Student: The target is an S4 domain-containing protein from Pectobacterium: MGGYCWSVRKPLTLIDFCSQALADMSRSELRRLIRSGAVRVNTHKETDERAMINPEPGMLLWLGKHHRFIVR

The starting nanobody, numbered sequentially along its chain, is: QVQLQESGGGLVQAGGSLRLSCAASGSIFNVIKMGWYRQAPGKQRELVAAITSGGTTNYANSVKGRFTISRDNAANTVYLQMNSLKPEDTAVYYCNVILREPSGIYGIYWGQGTQVTVSS

Co-folded model of the target and the binder:
Amino acid sequence: MGGYCWSVRKPLTLIDFCSQALADMSRSELRRLIRSGAVRVNTHKETDERAMINPEPGMLLWLGKHHRFIVR
Amino acid sequence: QVQLQESGGGLVQAGGSLRLSCAASGSIFNVIKMGWYRQAPGKQRELVAAITSGGTTNYANSVKGRFTISRDNAANTVYLQMNSLKPEDTAVYYCNVILREPSGIYGIYWGQGTQVTVSS
């Protein structure tokens, strides 16, 4: 009943997590971003689209220079 | 600061219909995307449907033609009309909202989940 946010799931691949965050970008474009080093999870660049990501409250996703997402 | 209010789940016979709702309220600059994911016991969470602020929709293949996602822009509310329900649609359905907070960061919010049970 409260307004809380929670990730309900086991880890998922970086590409799947990014696809959830940016519905208007193709998976091919997301792969290019990931492989080029334009994606960070918290403070670390992640270039492997299959890296397993465990979304927890407070986790940051950086997509390029201009998009910063936070899991709430 | 941001609250999601989910409703509309329950028990229904196969072939029946349900409508899920999720309303976002609080400190919101604008909503980017809203949608629904579901998770059945022992299975991975999967996308069911999503809709962007511009109205672009995306559906899982398993629900195309049976489920319709829509939104009320003024109320920051998303709906999932589920028709021709099957036992394999049984799952907890989670509202997902991506929104811009007044600070400019994009927040990813999840609802607490609503059980949908389809009996044969």

Tutor: All structures and binding effects here are model predictions, so experiments might show something different.

Student: What happens in the first round, with K33L in the binder's CDR1 and I108D in its CDR3?

Tutor: The pair is expected to hurt. In the starting design, K33 hydrogen-bonds to the backbone of target Q20 and rests against A23. Binder I108 lies on target F69 and V71, forming backbone hydrogen bonds with I70 and R72. The variant has no reliable placement. Leucine cannot donate lysine's side-chain hydrogen bond, and aspartate brings charge to a hydrophobic patch, so either could be responsible.

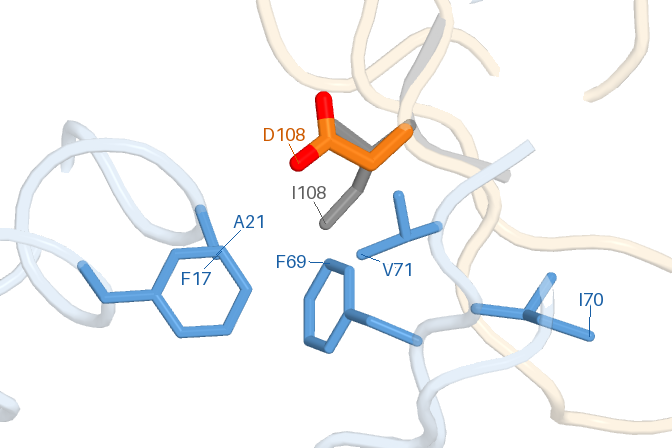
I108D near target F69 and V71, with the variant overlaid on the earlier pose, the old side chain gray, the new one orange and target residues blue. Throughout, dashed lines are the polar contacts of just the one model drawn; a bond that most other predictions lack is treated as absent in the text.

Student: How about Y106F with Y109S, both in CDR3?

Tutor: The calculation disfavors them. Binder Y106 sits against target H67, R68 and F69, with backbone hydrogen bonds to R68 and I70, while Y109 leans on target R72. One mutation removes a hydroxyl and the other a whole ring, but the resulting pose is too uncertain to say which matters.

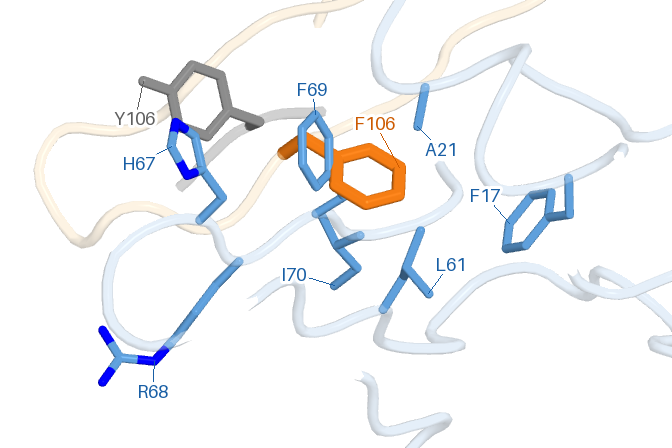
Y106F near target H67, R68 and F69, with the variant overlaid on the earlier pose.

Student: And G107L with Y109D?

Tutor: The modelled interface deteriorates. Binder G107 only grazes target I70 and R72, and leucine may be too bulky there. Aspartate could in principle pair with R72, but it gives up the tyrosine ring. No dependable pose emerges to test either idea.

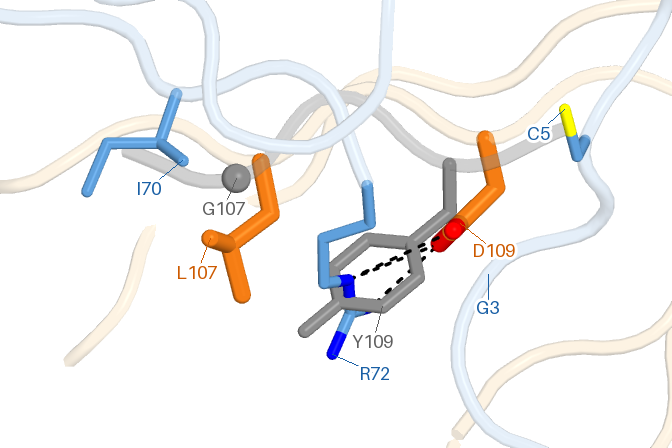
Y109D and G107L near target I70 and R72.

Student: What do I108Y and Y109K do?

Tutor: Together they are predicted to impair binding. The model cannot settle on a complex. Tyrosine might crowd the spot on target F69 and V71 where isoleucine fits, and lysine brings a positive charge toward target R72.

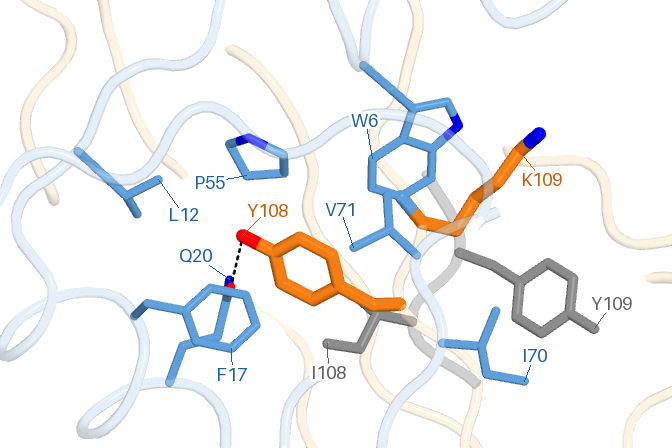
I108Y and Y109K, with target residues including F17, I70 and V71.

Student: Suppose T52I, in CDR2, accompanies G107L?

Tutor: That is expected to hurt, so the starting design remains the incumbent. Binder T52 only brushes target A23, and the variant's placement is uncertain. G107L appears in both this pair and an earlier disfavored one, which raises suspicion without isolating it.

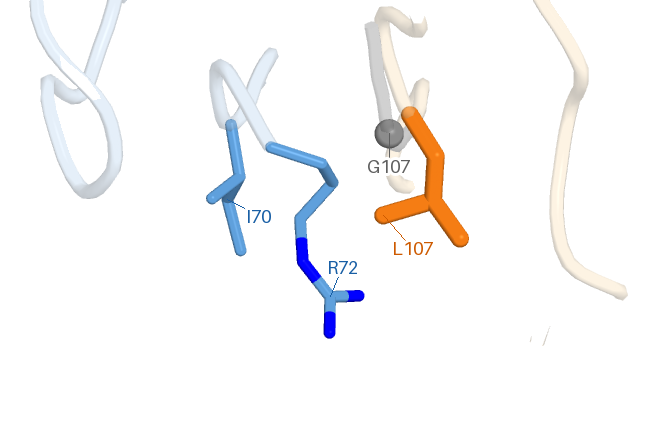
G107L beside target I70 and R72.

Student: What about I32L and K33S in CDR1?

Tutor: The modelled interface improves, and this becomes the incumbent. Binder L32 lightly touches target A21 and F69, whereas I32 had no steady contact. S33 hydrogen-bonds to target Q20 itself, replacing lysine's bond to the backbone and its contact with A23. The pose shifts: binder Y37 and N96 also hydrogen-bond to Q20, and I98 packs against it, although Y106 loses its packing on target R68. Glutamine's amide both donates and accepts hydrogen bonds, so a smaller residue at 33 may let several partners gather around it. Neither mutation can take the credit alone.

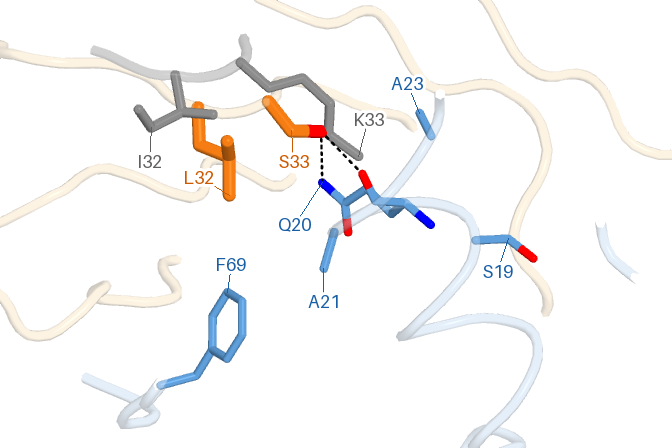
K33S and I32L near target Q20, A21, A23 and F69.

Student: From there, how do S33D and Y109F fare?

Tutor: They are predicted to impair binding severely, and no trustworthy pose remains. Aspartate puts a charge where serine bonded to target Q20, which may disturb that neutral network. Phenylalanine keeps a ring for target R72 but drops the hydroxyl, and its share of the damage is unknown.

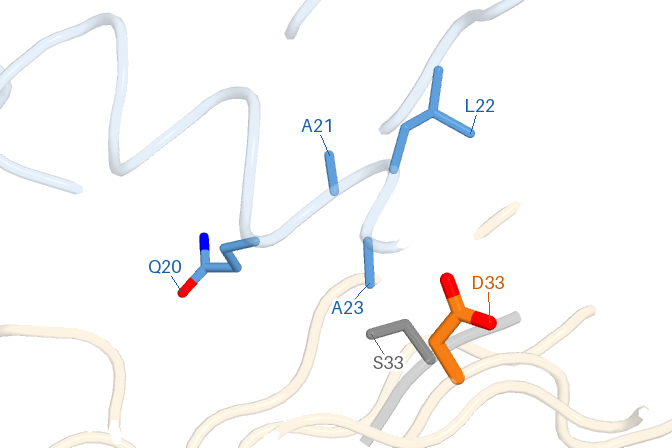
S33D beside target Q20, A21, L22 and A23.

Student: And M34R alone, in CDR1?

Tutor: The calculation strongly favors it, making it the new incumbent. Methionine and arginine both make only glancing contact with target Q20, and the only change elsewhere is that binder Y37 stops packing against Q20. The contacts don't explain this gain.

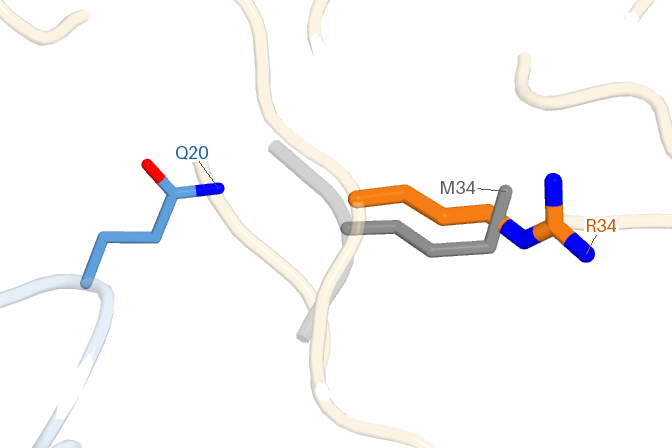
M34R near target Q20.

Student: What does Y109E do on that background?

Tutor: The modelled interface deteriorates sharply. Tyrosine lay against target R72, but glutamate finds no steady partner, despite its opposite charge. Binder R45, in the framework, loses its backbone hydrogen bond with target P11, and binder I105 comes away from target R68 and F69. Binder S33 gains a bond to the backbone of target Q20, and L47 gains packing on S19 and Q20, apparently without compensating. I infer that a broad ring suits this arginine better than a flexible acid.

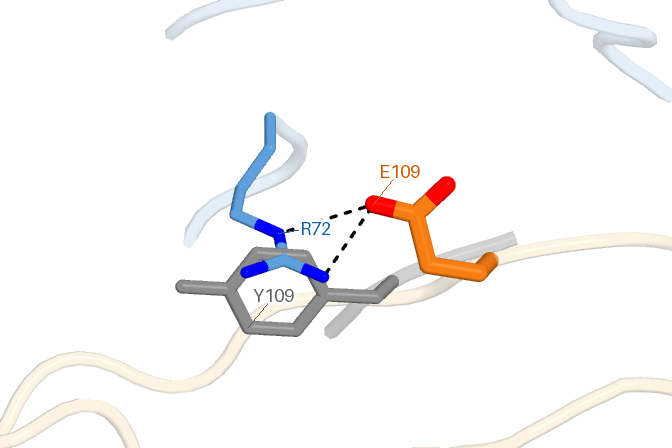
Y109E near target R72.

Student: What comes of T52S with G107A?

Tutor: These are expected to help, and both pass into the incumbent. As before, binder residue 52 just skims target A23, and 107 just skims I70 and R72. Alanine might steady the loop by restricting its backbone while adding little bulk, but the contacts offer no explanation, and the mutations' effects cannot be separated.

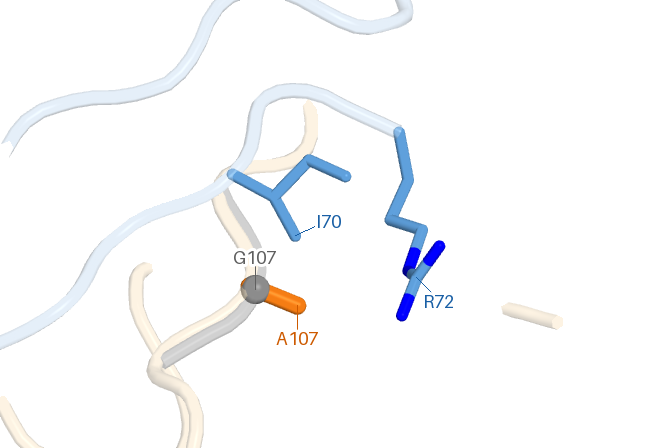
G107A beside target I70 and R72.

Student: How does S33G do with I98F in CDR3?

Tutor: The pair is heavily disfavored by the calculation, which finds no convincing placement. In the incumbent, S33 bonds to and packs against target Q20, while binder I98 nestles among target F17, Q20, A21 and F69. Glycine removes the bonding hydroxyl, and phenylalanine may overfill that largely hydrophobic space.

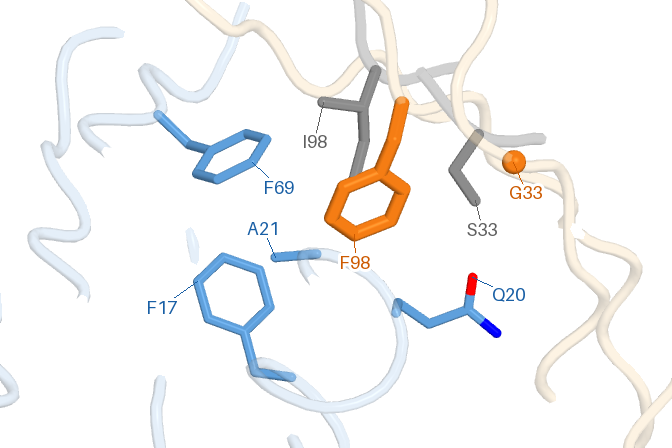
I98F and S33G near target F17, Q20, A21 and F69.

Student: What about Y109K by itself?

Tutor: It is expected to hurt a great deal. Lysine still packs against target R72, so merely touching that residue is not enough. Like charges may repel, but glutamate also fares badly here, so losing the tyrosine is the likelier shared cause. An aromatic face can stack against arginine in a way neither replacement can.

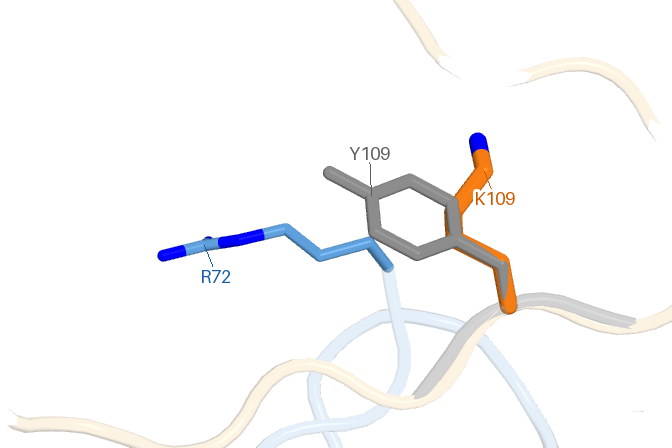
Y109K beside target R72.

Student: And Y106K?

Tutor: That mutation is predicted to impair binding. Lysine keeps the backbone hydrogen bonds with target R68 and I70 and the contact with F69, but trades packing on H67 for a hydrogen bond. Elsewhere, packing is lost between binder S33 and target Q20, and between binder R45 and target K10. The new bond seems a poor substitute for the ring's surface.

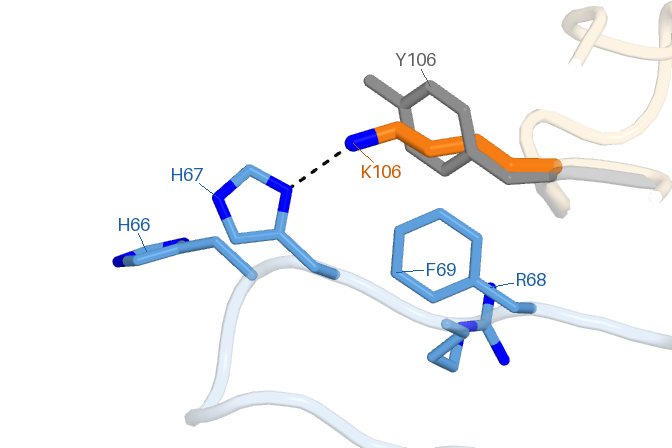
Y106K near target H66, H67, R68 and F69.

Student: What happens with S33L and G35W in CDR1?

Tutor: The modelled interface deteriorates badly, leaving the pose unresolved. Leucine cannot make serine's hydrogen bond to target Q20, and tryptophan adds a large side chain where glycine scarcely reached that same residue. Crowding around Q20 is plausible, from either mutation or both.

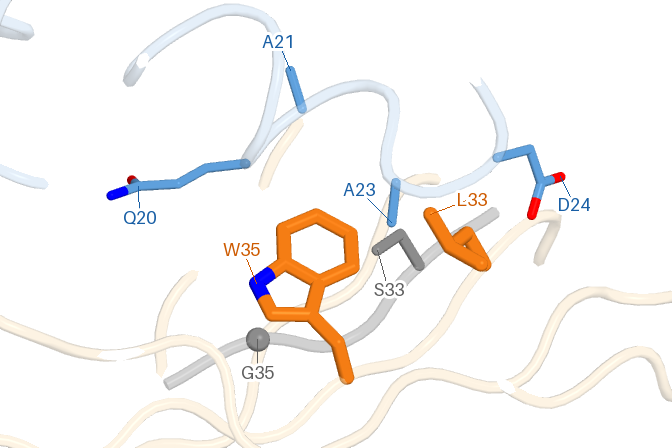
S33L and G35W near target Q20, A21, A23 and D24.

Student: How about Y106T?

Tutor: The calculation strongly disfavors it. Threonine keeps target F69 and the backbone bond with I70, but loses H67 and the backbone bond with R68. Binder I105 also lets go of R68 and F69, and S33 stops packing on target Q20. Lysine does less harm here, perhaps because it is long enough to reach H67 and help hold the loop along the target's strand.

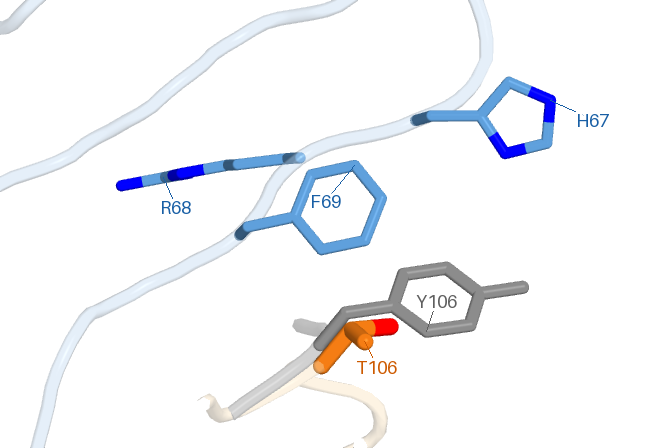
Y106T near target H67, R68 and F69.

Student: And A50V with N58L, in CDR2?

Tutor: A large loss in binding is predicted. Valine packs against target Q20 as alanine did, while leucine exchanges asparagine's hydrogen bond to the backbone of target S19 for contact with A23. Binder S33 loses its packing on Q20, and I98 loses target F17. The missing bond or extra bulk could be unseating the binder from this helix.

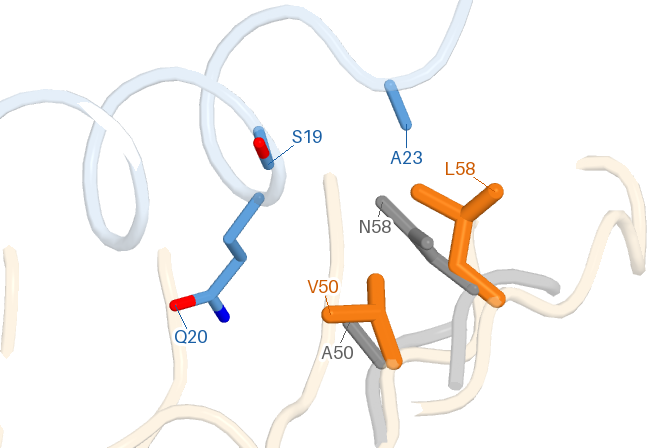
N58L and A50V near target S19, Q20 and A23.

Student: Which design comes out best overall?

Tutor: The incumbent from round ten, carrying I32L, K33S, M34R, T52S and G107A. It has a confidently modelled interface and is predicted to bind far better than the start: QVQLQESGGGLVQAGGSLRLSCAASGSIFNVLSRGWYRQAPGKQRELVAAISSGGTTNYANSVKGRFTISRDNAANTVYLQMNSLKPEDTAVYYCNVILREPSGIYAIYWGQGTQVTVSS

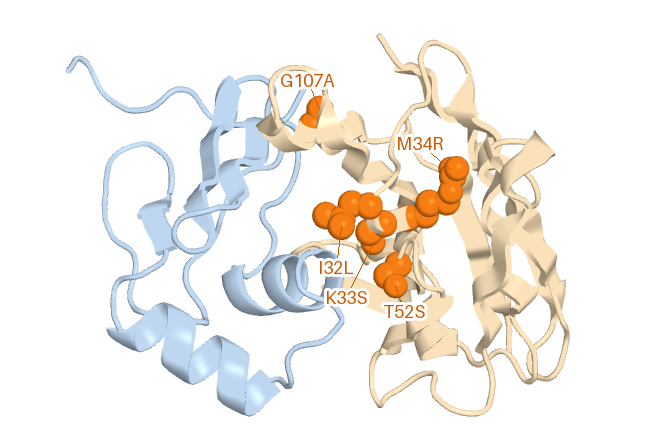
The whole final complex, with the target pale blue, the binder pale orange and side chains that differ from the start as orange spheres.

Student: So what does this target want from a binder?

Tutor: The predictions favor a binder that holds both the helix around target Q20 and the strand running through H67 to V71. At the helix, they favor neutral hydrogen-bonding side chains: binder S33, Y37 and N96 for Q20, and N58 for the backbone of S19. Small residues at 35 and 50 seem to leave room, and I98 supplies a hydrophobic link between helix and strand.

Along the strand, they favor backbone pairing through binder 106 and 108, with tyrosine at 106 over target H67 and F69, and isoleucine at 108 against F17, F69, I70 and V71. Target R72 takes a salt bridge from binder E101 and packing from Y109. The framework contributes too, with Y37 and W110 on target L12 and R45 bonded to P11. Arginine at 34 is strongly favored, for reasons the contacts don't reveal.

The clearest things to avoid are lysine or glutamate at 109 and lysine or threonine at 106. Extra bulk around Q20, leucine at 107 and replacements for I108 also look unfavorable, though that evidence comes only from paired mutations.